Designing a minibinder against a bacterial Cupin 2 protein

The target is a bacterial Cupin 2 conserved barrel domain protein.

Target sequence: MNATTFLDLAEQVTIPEDGTISRTLYQDSGLKVVVFGFAAGQELSEHTSSSPAIMHFIQGEAQVTLGTDRIDARPNTWVHMPAHLPHSIHAKTPVIMLLLLLKGSQ

Starting binder sequence: GEPRVRIREKVYRGDELVVVFEDDKGRKIIFIDEDPSDEEDYAIMLAFAKQFMPRAKRSREEDIEFLRELMKRVAGKGEEVRIVRDR

Predicted structure:
């Protein structure tokens, strides 16, 4: 039984010049850990997930919708989203974001 | 017209599969995952693919079947796939 360690999450992806990247860093039956990179101006259109999730912004600035709320995310912004909450992300600068997907839990 | 997404690149790096999708405007969506064939992993791919889809007229089963077909094509066939892009 061993720990999984990433000393610098931002080094796990290189943001593409025009586009997005996602990289799964860890997965088990209850948790999926994904790091995202967005080029400036890229977006993830409004959608929902059947699992609760946590977004943690590592680098950059983004406009984020969370249900009817809107926030300006910045480094160290942390968000818990219950399952089925509509959300969207629009990167104002290049963005690196960590997603924790809580599979099989509430 | 409707945008199309194609698989630009499919390579394995160690245990990780790298898949690059490119739309008709040159935008790239890059997925790196150890076993993206797992149906639970399709949810993440679907969330990103939704930016190419109209908001109306797609059921969840249609989205899942689209992603399943896309993943079958990732297995080494560089075939173009269609995604109906929202606006």
């Amino acid at each position: 039984m061993n720990a999984t360690t990433f000393l610098d999450l931002a080094e796990q992806v290189t943001i593409p010049e025009d586009g997005t990247i996602s990289r799964t860093l860890y997965q088990d039956s209850g948790l999926k850990v994904v790091v995202f990179g967005f080029a400036a101006g890229q977006e993830l259109s409004e959608h929902t997930s059947s699992s609760p999730a946590i977004m943690h912004f590592i680098q950059g600035e983004a406009q984020v919708t969370l249900g009817t709320d809107r926030i300006d995310a910045r480094p160290n912004t942390w968000v818990h989203m219950p399952a089925h909450l509509p959300h969207s992300i629009h990167a104002k600068t290049p963005v690196i974001m960590l997603l924790l997907l809580l599979k099989g839990s509430q | 017209g409707e945008p199309r997404v194609r698989i630009r690149e499919k390579v394995y790096r160690g245990d990780e599969l790298v898949v690059v999708f490119e739309d008709d405007k040159g935008r790239k969506i890059i997925f790196i995952d150890e076993d993206p064939s797992d149906e639970e992993d399709y949810a993440i791919m679907l969330a990103f693919a939704k930016q190419f889809m109209p908001r109306a007229k797609r059921s969840r089963e249609e989205d899942i079947e689209f992603l399943r077909e896309l993943m079958k094509r990732v297995a080494g066939k560089g075939e173009e796939v269609r995604i109906v892009r929202d606006r």

The structures and binding changes described here come from a computer prediction of each variant's interface, not from measurement.

1. With the starting design as the baseline, what does K28Y/F31Y/D41H do? Computed binding goes down. In the baseline, Lys28 on the binder's third strand pairs its backbone with target Asp18 and Thr20, nearby Phe31 grazes target Ser22, and Asp41 on the first helix forms a salt bridge with target Lys32. Histidine would probably give up that charge pairing, but the variant cannot be placed reliably on the target, and no single edit can be blamed.

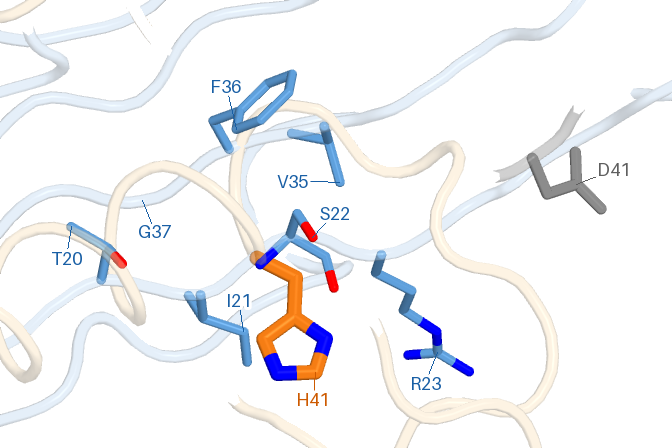
D41H, with the variant laid onto the earlier design's pose, showing the old side chain in gray, the new one in orange and target residues, including Ser22, Arg23 and Phe36, in blue. Here and below, any dashes link polar atoms that lie close in one sampled model; only those that persist from model to model count as bonds in the text.

2. How does R13E/K28L/I29Q, on the first and third strands, compare? Predicted affinity is about the same, and the baseline stays. Binder Glu13 removes a positive charge near target Arg23, while Leu28 keeps the backbone hydrogen bonds, which need no particular side chain. Binder Gln29 hydrogen-bonds to target Thr20 and Gln42, where isoleucine only brushed Thr20. Elsewhere, binder Asp38 gains a salt bridge with target Lys103 and binder Phe48 loses target Phe38, so gains and losses may cancel.

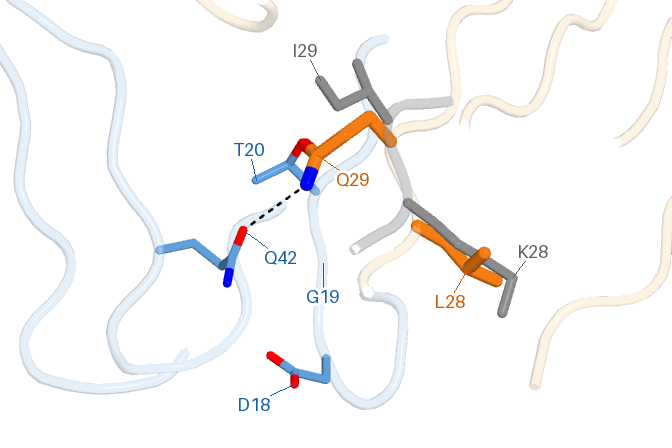
K28L and I29Q beside target Asp18, Gly19, Thr20 and Gln42.

3. What happens with I32V/D33V/I44V? The modelled interaction gets weaker. Binder Ile32, on the third strand, normally pairs with the backbone of target Ser22 and Thr24 and rests against Arg23. In the following loop, Asp33 engages target Thr24 and Lys32, while Ile44 on the first helix lightly touches target Leu101. Valine shortens both isoleucines and removes the aspartate's charge, but without a dependable pose it is unclear which change matters.

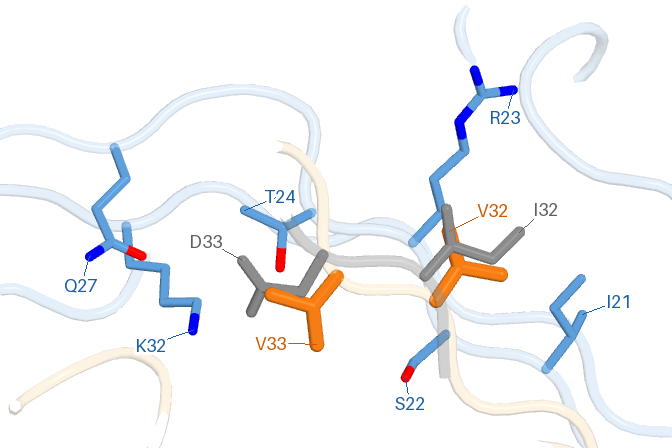
I32V and D33V, laid onto the earlier design's pose, near target Ser22, Arg23, Thr24 and Lys32.

4. Does E40D, on the first helix, change the prediction? It comes out roughly level and is not kept. Binder Glu40 has no consistent target contact in this baseline, and aspartate offers the same charge on a shorter side chain. That may be why little changes, although the variant's placement is uncertain.

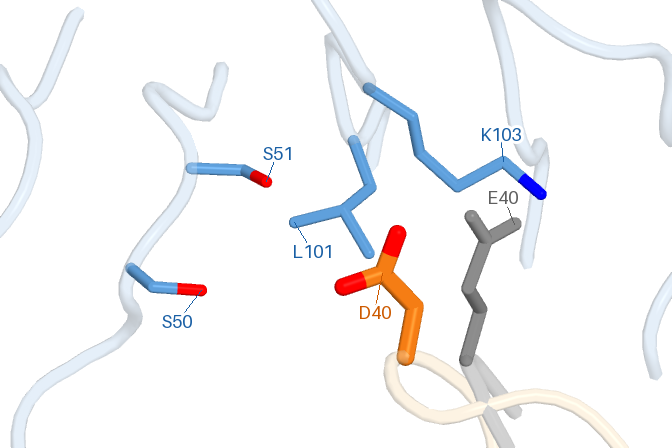
E40D, laid onto the earlier design's pose, near target Ser50, Ser51, Leu101 and Lys103.

5. Where does K28A/I30N/A47T land? It comes out behind in the prediction. Binder Ile30, like Lys28, pairs with the target's backbone, and it also lies against target Pro16 and Ile21. Ala47 on the first helix sits against target His47. A polar asparagine plausibly suits the nonpolar patch poorly, and threonine may crowd the histidine, but the edits come together and yield no trustworthy pose to confirm either idea.

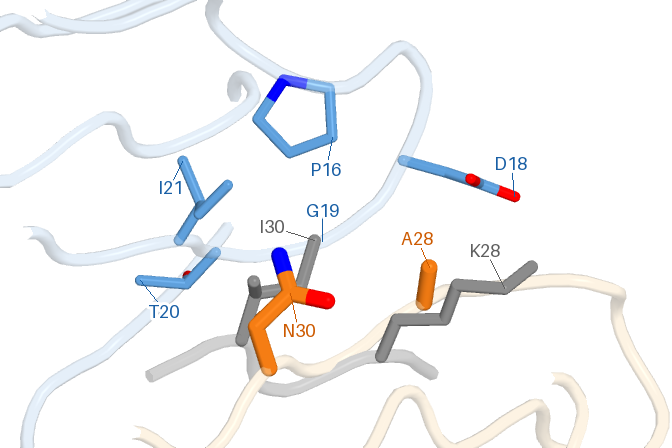
I30N and K28A with target Pro16, Asp18, Thr20 and Ile21.

6. What is the effect of E16L, on the second strand? Predicted affinity falls. Binder Glu16 forms a salt bridge with target Arg23, which uncharged leucine cannot do. The variant has no settled position on the target, however, so this result does not establish that the bridge itself is required.

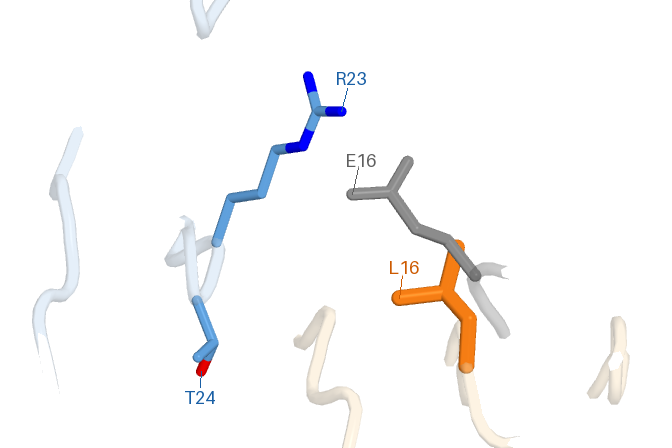
E16L next to target Arg23 and Thr24.

7. How does I32M fare on its own? It is predicted to diminish binding. Binder Ile32 combines backbone pairing with side-chain packing against target Arg23. Isoleucine branches close to the backbone and favors strands, so the longer, more flexible methionine may support this arrangement less well. Its own contacts cannot be read with confidence.

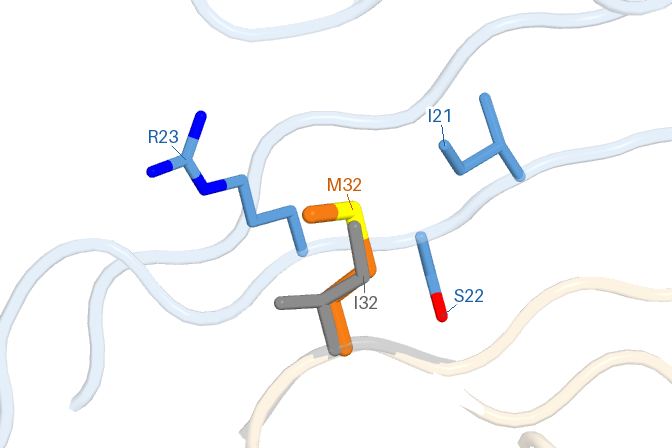
I32M alongside target Ile21, Ser22 and Arg23.

8. What comes of R13W/K28T/D41E? Computed binding drops. Tryptophan removes the charge of binder Arg13 near target Arg23 but adds bulk, threonine could in principle keep the backbone pairing of Lys28, and glutamate lengthens the acid that meets target Lys32. No reliable complex emerges, and the old contacts do not single out a cause.

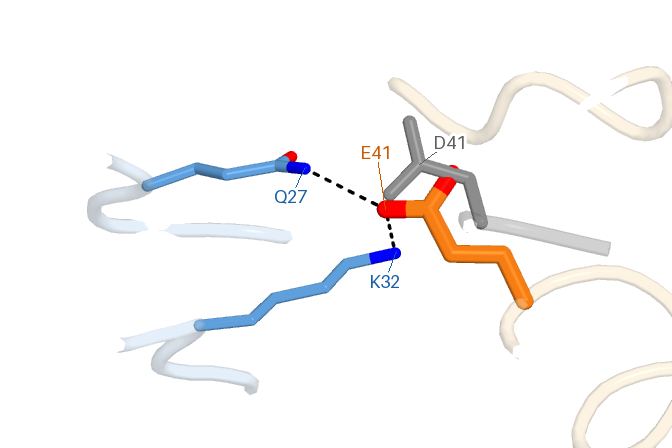
D41E with target Gln27 and Lys32.

9. What does F31H do on the third strand? The modelled interaction weakens. Binder Phe31 makes only glancing contact with target Ser22, and the histidine variant's pose is unresolved, so the contacts do not explain the result. Perhaps the more hydrophobic phenylalanine helps hold the binder's own strand in place.

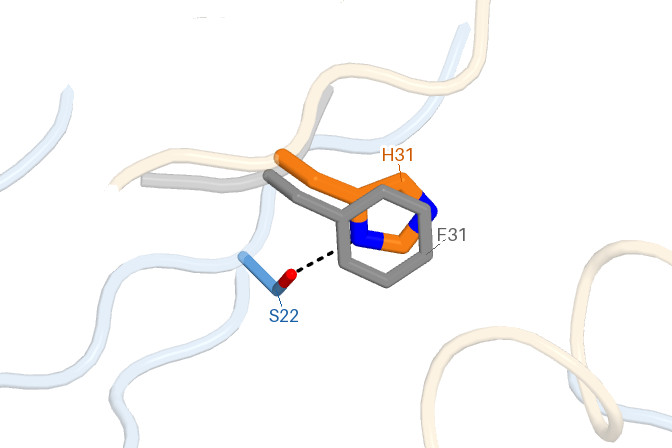
F31H beside target Ser22.

10. How does the prediction respond to D33Y/D38T/I44V? The variant finishes behind the baseline. Tyrosine removes the charge that binder Asp33 presents to target Lys32. Binder Asp38, also in a loop, only skims target Gln27, as Ile44 does target Leu101. I44V also appears in step 3, which makes it a suspect, but both steps alter Asp33 too, and neither gives a clear pose.

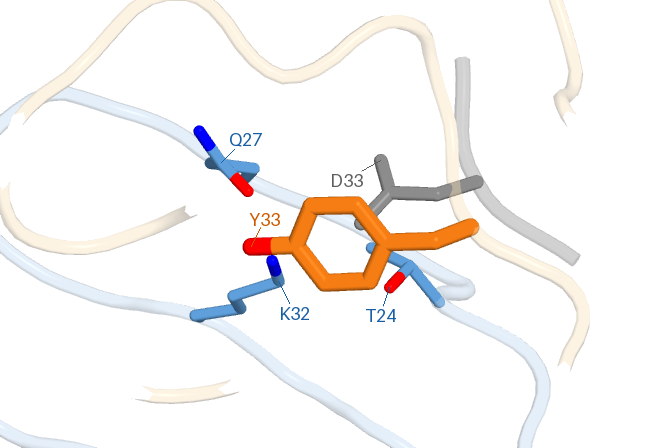
D33Y, laid onto the earlier design's pose, near target Thr24, Gln27 and Lys32.

11. What about E16R/K28L/D33L? Computed binding holds about steady, so the starting design remains the baseline. Binder Arg16 now puts a like charge near target Arg23, Leu33 gives up the contacts with target Thr24 and Lys32, and Leu28 preserves the backbone pairing. New packing may compensate: binder Phe31, Glu34 and Phe48 settle against target Ser22, Thr24 and Glu43, respectively. Neither lost salt bridge appears indispensable in this combination, so charge pairing alone is an incomplete explanation of step 6.

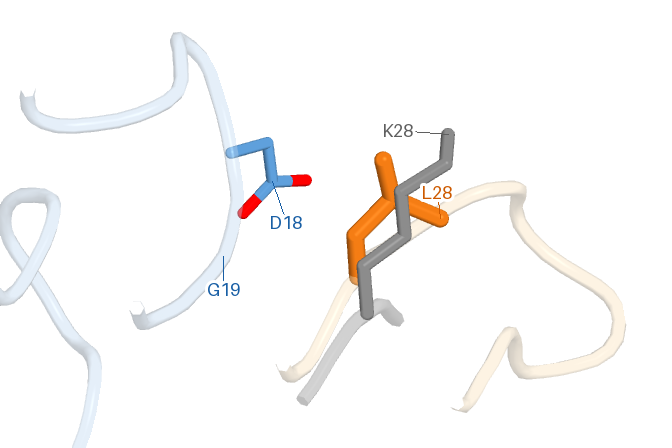
K28L next to target Asp18 and Gly19.

12. What happens with E34L, in the loop after the third strand? Predicted affinity rises sharply, and this variant becomes the baseline. Binder Glu34 has no lasting target contact, whereas Leu34 lies against target Ser22 and Arg23. Leucine can cover the nonpolar parts of polar residues, and here it probably helps secure the end of the paired strand. Nearby, binder Asp33 trades its earlier contacts for a hydrogen bond from its backbone to target Thr24. Binder Asp38 gains a salt bridge with target Lys103, and binder Glu40 reaches the backbone of target Ser51.

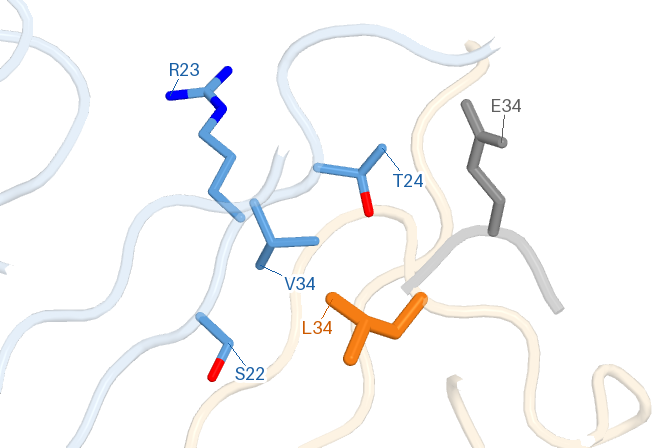
E34L, with the old binder laid onto the new pose, near target Ser22, Arg23, Thr24 and Val34.

13. How does E40D/L46F/D63N compare with the baseline carrying Leu34? It comes out ahead in the prediction, and all three edits are carried forward. Binder Glu40 hydrogen-bonds to target Ser49, Ser50 and Ser51. The shorter Asp40 lets go of Ser49 but bonds to both side chain and backbone of the other two, touches target Leu101 and forms a salt bridge with Lys103. Binder Glu39 also comes to rest on target Ser50. Positions 46 and 63, on the binder's first and second helices, make no steady target contact before or after. Asp40 is thus the likeliest contributor, though it is not isolated here, and its neutral result in step 4 suggests that any benefit depends on other edits.

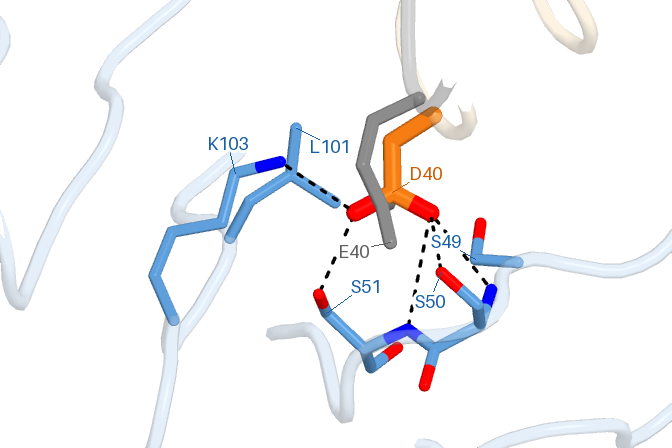
E40D among target Ser49, Ser50, Ser51, Leu101 and Lys103.

14. What does F48Q do on the first helix? The modelled interaction gets far weaker, and the edit is dropped. Binder Phe48 nestles among target Thr20, Phe36, Phe38, Glu43 and Leu44. Glutamine keeps only the packing with Leu44, while adding hydrogen bonds to target Thr20 and Ser22. Other contacts shift too, with binder Leu34 losing target Arg23 and binder Ala47 losing a hydrogen bond to target Ser45. The new polar bonds apparently cannot replace an aromatic ring in this largely hydrophobic site.

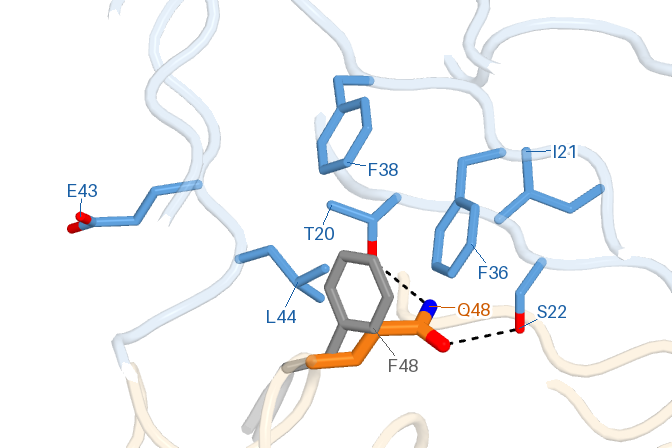
F48Q with target Thr20, Ser22, Phe36, Phe38, Glu43 and Leu44.

15. Where does D33L/M53P/L67V leave the design? Computed binding goes down steeply, and the baseline stands. Binder Leu33 loses the backbone hydrogen bond to target Thr24. Binder Arg27 and Lys28 lose their contacts with target Asp18, and Leu34 leaves target Ser22, although binder Asp38 picks up target Gln27 and Lys32. Neither position 53, in a binder loop, nor 67, on the second helix, steadily touches the target before or after. Since D33L is tolerated in step 11, proline or valine may be disturbing the binder's fold, or Asp33 may matter more beside Leu34.

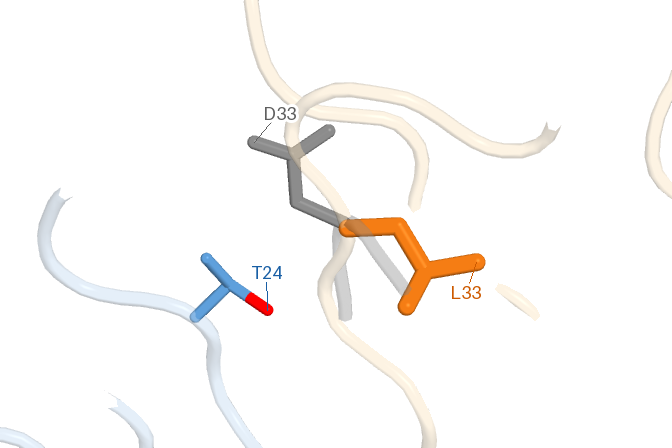
D33L beside target Thr24.

16. How does I44T, on the first helix, turn out? It is predicted to diminish binding greatly and is not kept. Binder Ile44 and its replacement both touch target Phe36, but threonine is smaller and more polar, probably a poorer partner for that ring. The effect also seems to spread: binder Leu34 loses target Ser22 and Arg23, and binder Glu39 loses target Ser50. A new salt bridge from binder Asp38 to target Lys32 does not make up the difference.

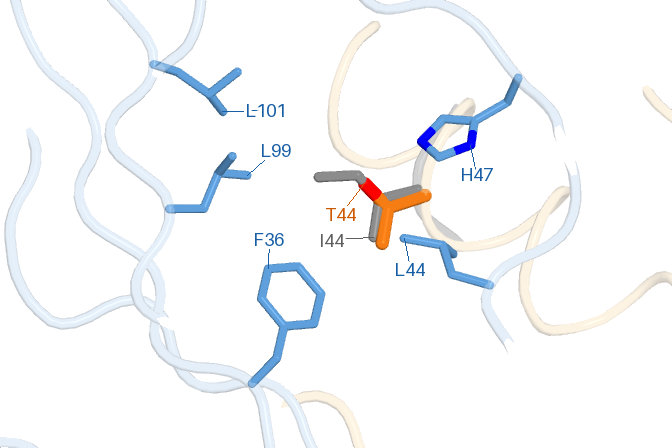
I44T with target Phe36, Leu44, His47, Leu99 and Leu101.

The best design overall comes from step 13. It carries E34L/E40D/L46F/D63N, has a confidently modelled interface and is far ahead of the start in predicted affinity.

Final binder sequence: GEPRVRIREKVYRGDELVVVFEDDKGRKIIFIDLDPSDEDDYAIMFAFAKQFMPRAKRSREENIEFLRELMKRVAGKGEEVRIVRDR

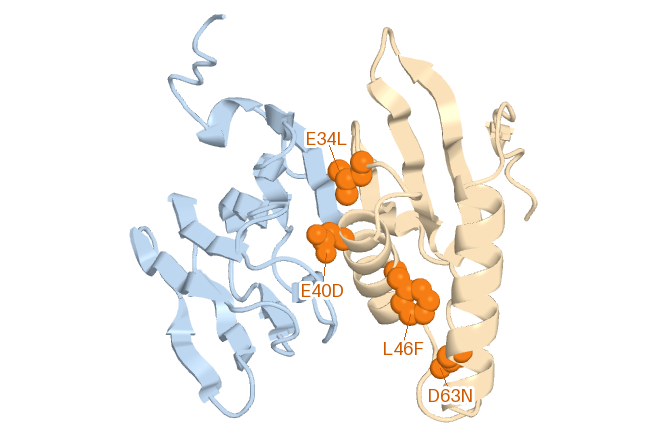
The whole final complex, with the target in pale blue, the binder in pale orange and the side chains that differ from the start as orange spheres.

For this target, the predictions favor a binder strand whose backbone, at positions 28, 30 and 32, pairs with the target from Asp18 to Thr24. Binder position 28 accepts leucine as well as lysine, while hydrophobic Ile30, Phe31 and Ile32 are best retained. Leucine at binder position 34, against target Ser22 and Arg23, gives the clearest computed gain.

On the binder's first helix, the predictions favor an aromatic Phe48 among target Phe36, Phe38 and Leu44, with a bulky nonpolar Ile44 alongside. Acidic side chains suit the polar edge, where binder Asp40 meets target Ser50, Ser51 and Lys103, and binder Asp41 meets target Lys32. Polar replacements at binder positions 44 and 48 are the clearest things to avoid, even when they add hydrogen bonds. E16L, F31H and I32M each lower predicted affinity too, and edits that could disturb the fold deserve caution even away from the interface.